The target is POP5 from Allomyces macrogynus, a protein subunit of the RNA-processing ribonucleases P and MRP. The site spans several helices, the edge of a neighboring sheet and a short loop. The binder is a helical minibinder of 93 residues. All structures and binding effects here are computed, not measured, and may be mistaken.

Target sequence: MVRYKYRYLVFSVSYGDDHAAIDPDVTASVMDRRIRATAEIHFGPHGLGLMQSNLGVKYFSGFTGIGIVRVARDHYRMLWATLTFLNAINNRRCRIVVLHCSGTIRKAQQAALEHDRVMLKVALHHMEAKGKGGPAAEKMLAKIGDENAALIQTCEMG

Starting binder sequence: QIKFSPDMSDEEFRKFMYQEYEKNLLDDPYVSLIELKAILRLYIELLKEFGDEEAIERFKELMKKIKEKHPEYYEDLLEEFESDEAVKEILNE

A model of the two together, with the target as the first chain:
Amino acid sequence: MVRYKYRYLVFSVSYGDDHAAIDPDVTASVMDRRIRATAEIHFGPHGLGLMQSNLGVKYFSGFTGIGIVRVARDHYRMLWATLTFLNAINNRRCRIVVLHCSGTIRKAQQAALEHDRVMLKVALHHMEAKGKGGPAAEKMLAKIGDENAALIQTCEMG
Amino acid sequence: QIKFSPDMSDEEFRKFMYQEYEKNLLDDPYVSLIELKAILRLYIELLKEFGDEEAIERFKELMKKIKEKHPEYYEDLLEEFESDEAVKEILNE
């Protein structure tokens, strides 16, 4: 009997030795392609083929490194391992940590909103430490946060 | 060493993930406080969602290793998780 239920993995991407999260050149589309390529490298065309029809990045922000990816329930372990093995995007060394695993998009959206907000606070503190803080920085990050929240909340509707 | 297999049971997979997270993160001198918080929280979620009693022992072992390898983060992590009643029950069993 085949069940068409999903798992949603919420994940965080960081880059380099300082584990910075910001890379605006990494879009949801870039992340989706990199995940599929990594799965094929480690599990072959057969492994990717098992995941492929239900696999999709539902949300990703290059400003926070937070993403949501969906896969069929029976294959969430292979997706999770794929994210763990993924170590470079655009020739830039990275690390991906899974933050949350759920069977419903609603729980994944809640987890993504929480972590996205945390990462924006971290980004502000980093800007303040480098003398780049202040009201303009706070306003810019708040705008990014509002835009990300809207995307997270609509990722299954579009 | 547990190797990944696509046909692993959920239990075998969780043991594989404990091995990989603990190995890959604890041995990295540049691991961040955010990453360590996320893994500790994930172990709590694995206990809650799957009833994975091993997650309790792994949480305790991870905190012990963090105290040894990353003492700069230990007090912050301890304060965060001691304020959570569900985590306090786990730590005090």

Each design edits the template, meaning the best binder so far, and is compared with it. Edited positions always belong to the binder.

## Design 1: F4->M/M8->Q

In the binder's opening loop, F4 rests against target F43, R77, M78 and A81, and the M8 backbone hydrogen-bonds to target R77. The binder bearing F4->M/M8->Q is predicted to underperform the template. It has no reliable placement on the target. Flexible methionine may fill the F4 site less well than a flat ring, but either edit could be responsible.

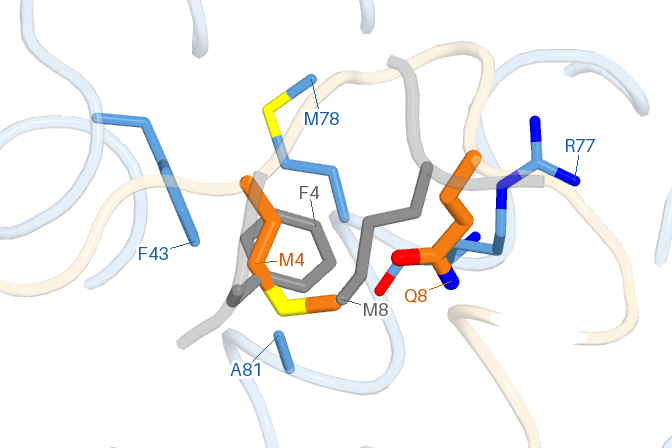
F4->M/M8->Q laid onto the earlier pose near target F43, R77, M78 and A81, with old side chains gray, new ones orange and target residues blue. The close-ups each come from a single predicted structure, whose polar contacts are dashed; the text counts only contacts that most of the models share.

## Design 2: E35->N

E35, in binder helix 2, forms a salt bridge with target R95. Were the binder to take on E35->N, the expected result would be a loss of binding. Its position on the target becomes uncertain. Asparagine is shorter and neutral, so the missing charge pair is a likely cause.

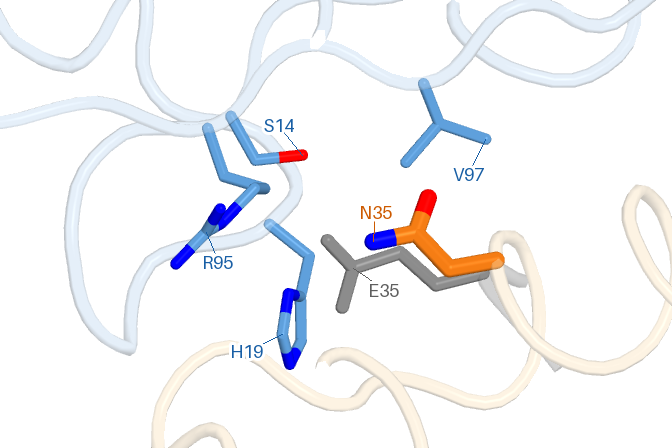
E35->N with target S14, H19, R95 and V97.

## Design 3: D10->W/F13->D

In binder helix 1, D10 hydrogen-bonds to target Y76 and pairs with R77, while F13 lies against target R77 and W80. With D10->W/F13->D applied, predicted binding is greatly reduced. No dependable pose emerges. The edits put a bulky ring at a charged contact and a charge at a packing contact, and both may contribute.

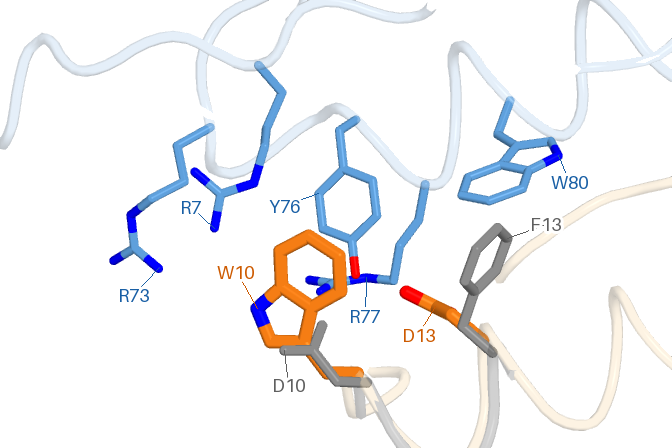
D10->W/F13->D laid onto the earlier pose near target Y76, R77 and W80.

## Design 4: I34->V

I34, in helix 2, contacts target M119 and V122. Where I34->V is made, the binder's computed affinity climbs. Valine rests on target V118 instead, and binder P6 gains contact with target F43. Losing a methyl group may let the helix seat more comfortably while keeping a nonpolar face. This design becomes the template.

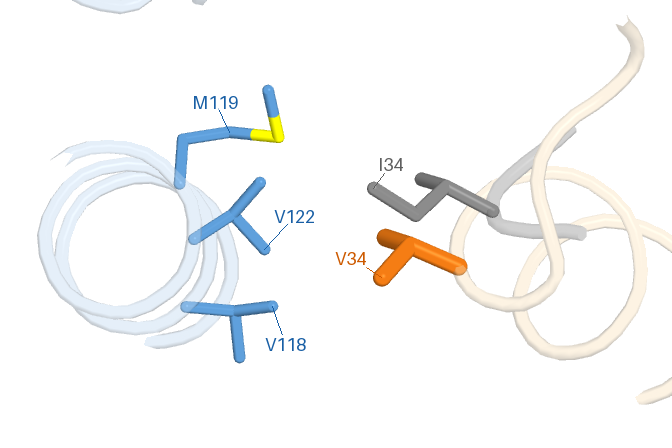
I34->V with target V118, M119 and V122.

## Design 5: Y21->L

Y21, in helix 1, lies against target W80 and V97 and hydrogen-bonds to both W80 and the V98 backbone. The binder bearing Y21->L is predicted to fall far short of the template. It cannot be placed with confidence. Leucine is hydrophobic but has neither the ring nor the hydroxyl, which together probably anchor this helix.

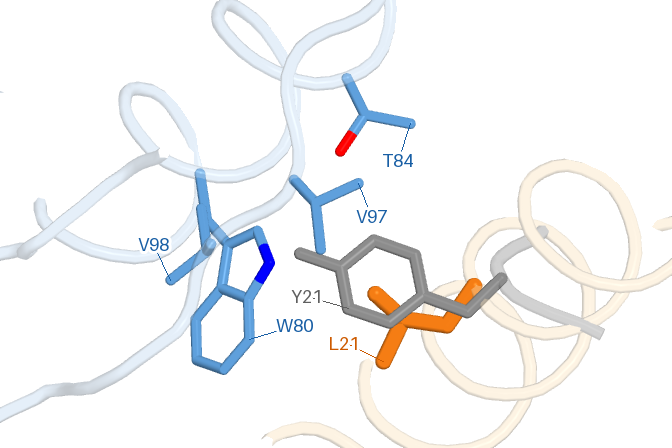
Y21->L with target W80, T84, V97 and V98.

## Design 6: Y30->K

Y30, in the loop between binder helices 1 and 2, only grazes target D17 and H19. Were the binder to take on Y30->K, the modelled result would be a large loss of binding. Lysine finds no lasting contact despite the nearby aspartates, and the binder's M8 backbone loses its bond to target R77. Tyrosine may help shape the binder loop.

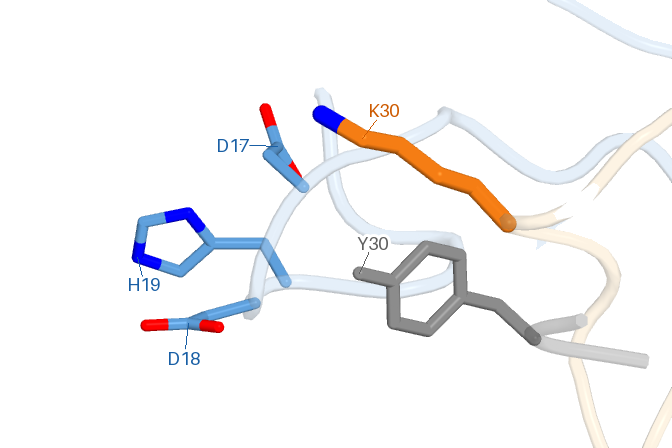
Y30->K with target D17, D18 and H19.

## Design 7: Y30->W

The same tyrosine, lightly touching target D17 and H19, is exchanged for a larger aromatic. With Y30->W applied, computed binding is sharply reduced. Tryptophan nevertheless spreads across target G16 through H19, and its backbone hydrogen-bonds to H19. Binder E35 and A38 gain contact with target V97 and L99, respectively, while binder P6 leaves target F43. These contacts do not explain the loss.

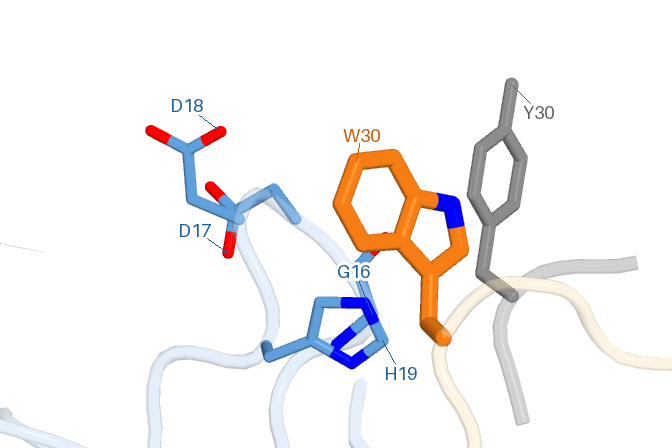
Y30->W with target G16, D17, D18 and H19.

## Design 8: E49->W

E49, in helix 2, forms a salt bridge with target K107. Where E49->W is made, predicted affinity drops steeply. The binder no longer settles into a reliable pose. Removal of the charge pair, the bulk of the indole ring, or both could account for this.

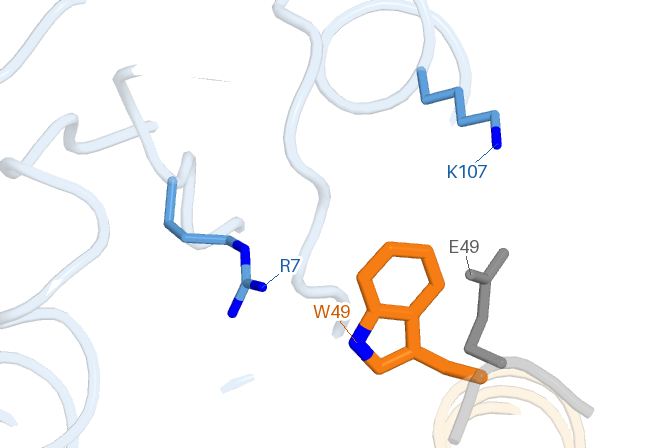
E49->W laid onto the earlier pose near target R7 and K107.

## Design 9: Y30->H

Y30, at the fringe of target D17 and H19, now gives way to a smaller ring. The binder bearing Y30->H is expected to underperform the template, though less severely than the lysine and tryptophan versions. Histidine leans on target H19 and bonds to it through the backbone, but hydrogen bonds from binder M8 to target R77 and binder D10 to target Y76 disappear. All three replacements disturb distant contacts, suggesting that tyrosine helps set the binder's overall seating.

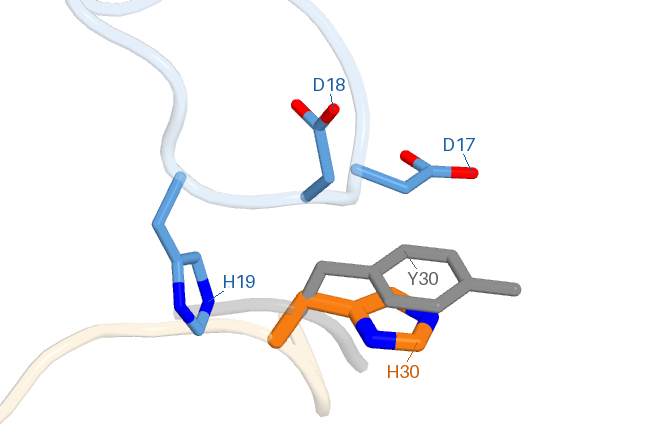
Y30->H with target D17, D18 and H19.

## Design 10: M17->L

M17, in helix 1, rests on target W80. Were the binder to take on M17->L, the predicted result would be a large improvement in binding. Leucine keeps that contact, while binder F16 reaches target A81, binder D28 pairs with target R93, and binder Y30 meets target G16. Binder P6, M8 and V34 lose their contacts with target F43, R77 and V118, respectively. Branched, less flexible leucine may fit the indole more snugly. The edit is carried forward.

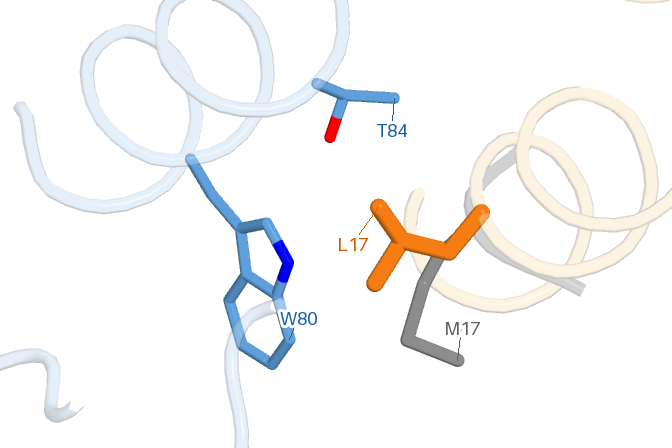
M17->L with target W80 and T84.

## Design 11: D10->E/K37->L

D10 bonds to target Y76 and R77, whereas K37, in helix 2, has no persistent partner. With D10->E/K37->L applied, modelled binding is enhanced. Glutamate preserves both interactions, and leucine brushes target V118 and V122. The binder backbone gains hydrogen bonds from P6 and M8 to target R77 and from Y21 to target R95, although binder S32 leaves target H19. A longer acid and a more hydrophobic helix face are both plausible contributors. Both edits enter the template.

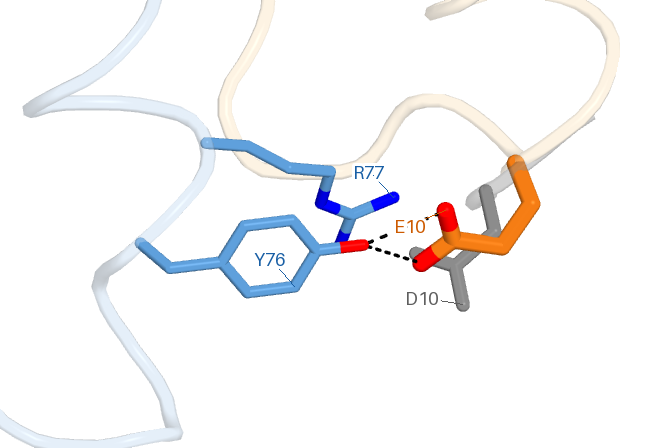
D10->E with target Y76 and R77.

## Design 12: E10->Q/E20->G

E10 hydrogen-bonds to target Y76 and pairs with R77, and E20, also in helix 1, lies against target T84. Where E10->Q/E20->G is made, computed affinity falls a long way. Glutamine keeps the hydrogen bond but not the salt bridge, and glycine makes no stable contact. The binder shifts, its D28 trading target R93 for R95. The lost charge pair may matter, as may glycine's tendency to loosen helices; their effects cannot be separated.

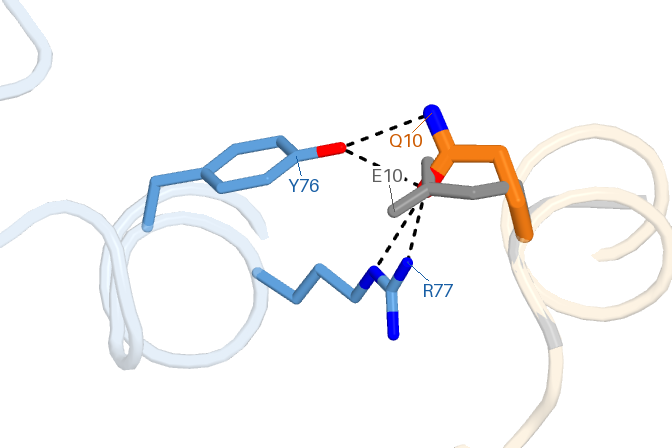
E10->Q with target Y76 and R77.

## Design 13: A38->L

A38, in helix 2, sits against target V97. The binder bearing A38->L is predicted to do much worse than the template. Leucine reaches target S12, V97 and L99, and binder L46 and F50 meet target W80. However, binder Y21, V34 and I39 lose contacts with target R95, S14 and V97, respectively. The larger side chain probably acts as a wedge where the helix approaches the sheet.

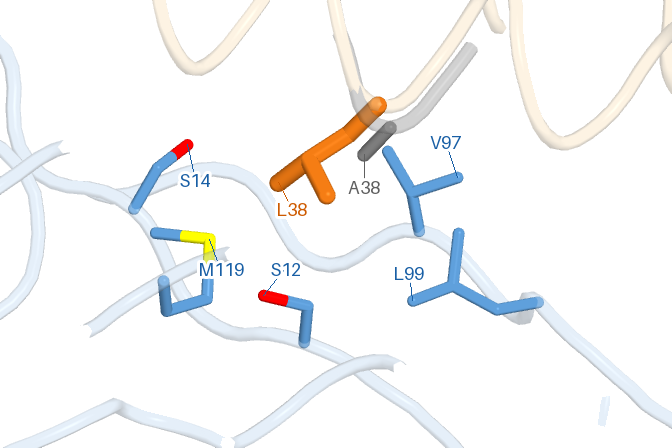
A38->L with target S12, S14, V97 and L99.

## Design 14: K23->E

K23, in helix 1, makes no sustained contact with the target. Were the binder to take on K23->E, the expected result would be a major loss of binding. Glutamate has no steady partner either. Backbone bonds from binder P6 to target R77 and binder Y21 to target R95 vanish, and binder D28 switches from target R93 to R95. No direct contact explains this, though charge reversal might disturb the binder's own electrostatics.

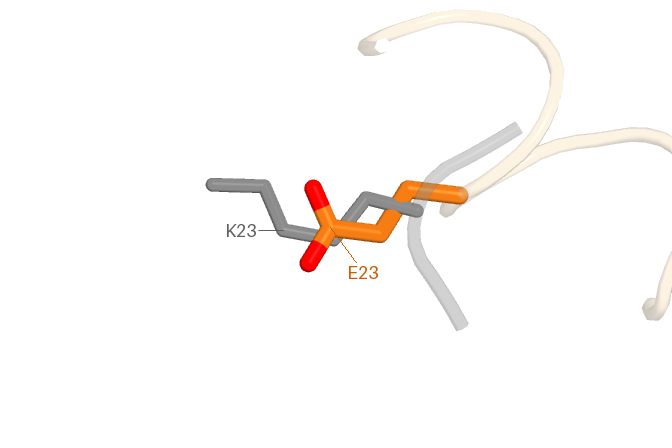
K23->E, with no target residue close enough to be drawn.

## Design 15: L33->I

L33, early in helix 2, just reaches target V122. With L33->I applied, binding is presumably reduced, according to the prediction. Isoleucine grazes target H19 instead, binder Y73 gains a hydrogen bond to that histidine, and binder P6 loses its backbone bond to target R77. Branching closer to the backbone may fit this helical position less well.

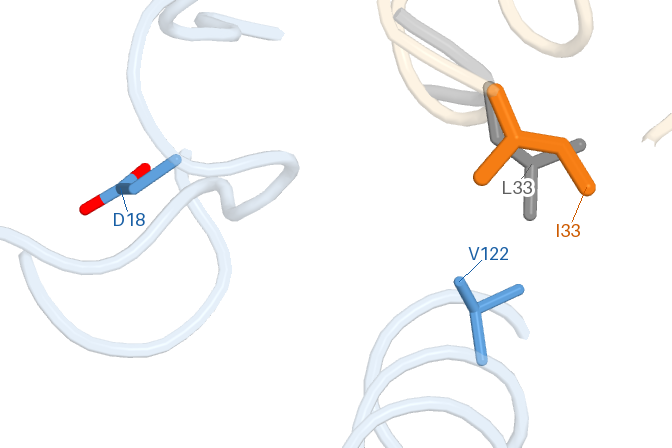
L33->I with target D18 and V122.

## Design 16: S32->N/L46->S

S32, in the loop before helix 2, lightly touches target S14, G16 and D17, while L46, in helix 2, has no regular target contact. Where S32->N/L46->S is made, modelled affinity rises. Asparagine hydrogen-bonds to target S14 and rests on M119; the new serine has no steady partner. The binder shifts so that its N24 bonds to the target T84 backbone and its L25 meets target R95 and V97, while its Y21, V34 and E35 each give up a contact. Asparagine's longer polar reach may help, but neither edit is tested alone. The template takes both.

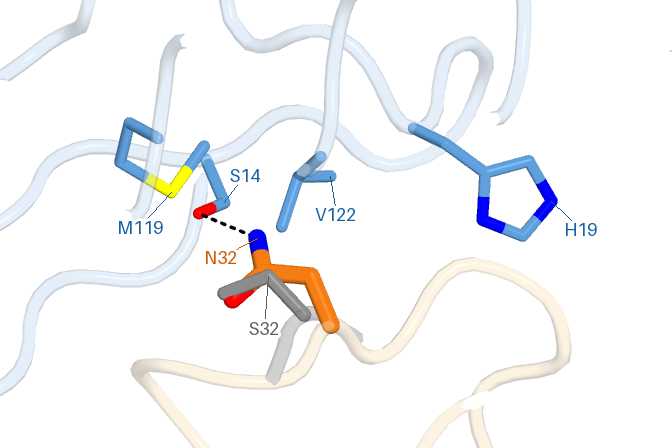
S32->N with target S14, H19, M119 and V122, the old binder laid onto the new pose.

## Design 17: F4->Y

F4 still nestles among target F43, R77, M78 and A81. The binder bearing F4->Y is predicted to perform about like the template. Tyrosine retains the packing with target F43, R77 and A81 and hydrogen-bonds to the M78 backbone. That bond may only repay the cost of taking a hydroxyl out of water. The template keeps phenylalanine.

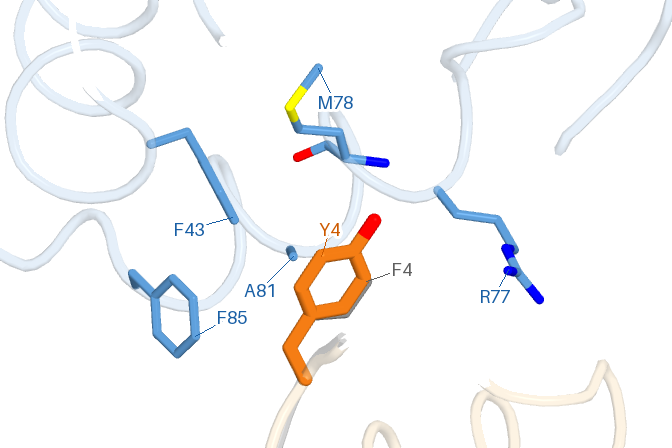
F4->Y with target F43, R77, M78 and A81.

## Design 18: E35->M

E35 pairs with target R95 and lies against V97. Were the binder to take on E35->M, the computed result would be a severe loss of binding. Methionine touches both residues but forms no salt bridge. Binder N24 also loses its bond to target T84, and binder L25 leaves target R95 and V97. As with asparagine at this position, the missing negative charge is the likely cause.

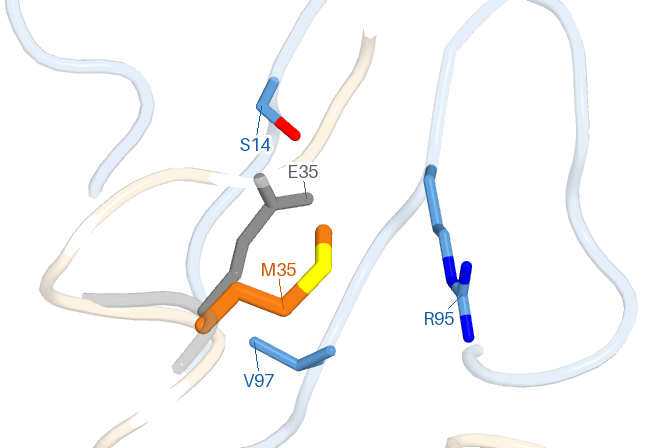
E35->M with target S14, R95 and V97.

## The final binder

The best binder is design 16, which carries D10->E/M17->L/S32->N/I34->V/K37->L/L46->S. It is predicted to bind far better than the starting binder, with a confidently modelled interface.

Final binder sequence: QIKFSPDMSEEEFRKFLYQEYEKNLLDDPYVNLVELLAILRLYIESLKEFGDEEAIERFKELMKKIKEKHPEYYEDLLEEFESDEAVKEILNE

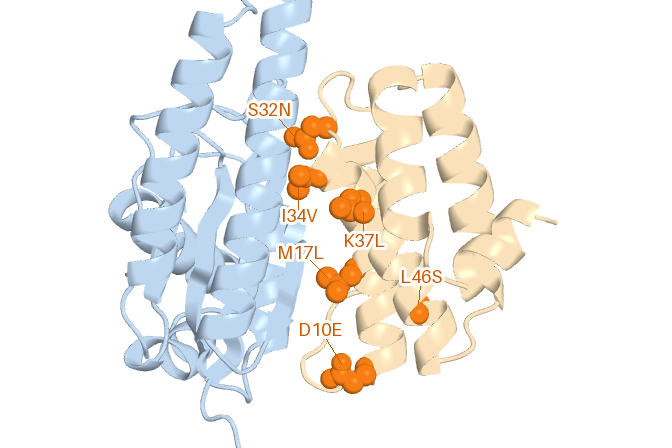
The final complex, with the target pale blue, the binder pale orange and side chains that differ from the start as orange spheres.

## What the target favors

The predictions favor a hydrophobic core around target W80, covered by binder F13, L17 and Y21. Leucine is preferred to methionine at 17, and Y21 supplies both a ring and hydrogen bonds. Binder position 4 accepts phenylalanine or tyrosine against target F43 and A81.

Acids flank this core, with binder E10 facing target R77 and binder D28 and E35 facing target R95. The evidence is clearest at 35, where both neutral replacements weaken predicted binding. Along binder helix 2, the preferred side chains are leucine at 33, valine at 34 and alanine at 38, meeting target V97, L99, V118, M119 and V122. Binder N32 adds a hydrogen bond to target S14, although it and L37, E10 and S46 were favored only in paired edits.

The predictions argue against extra bulk at binder position 38, lysine, histidine or tryptophan in place of Y30, tryptophan in place of E49, and charge reversal at K23. More contact is not reliably better: the favored edits at the interface are mostly modest changes that keep its charge pairs and aromatic anchors.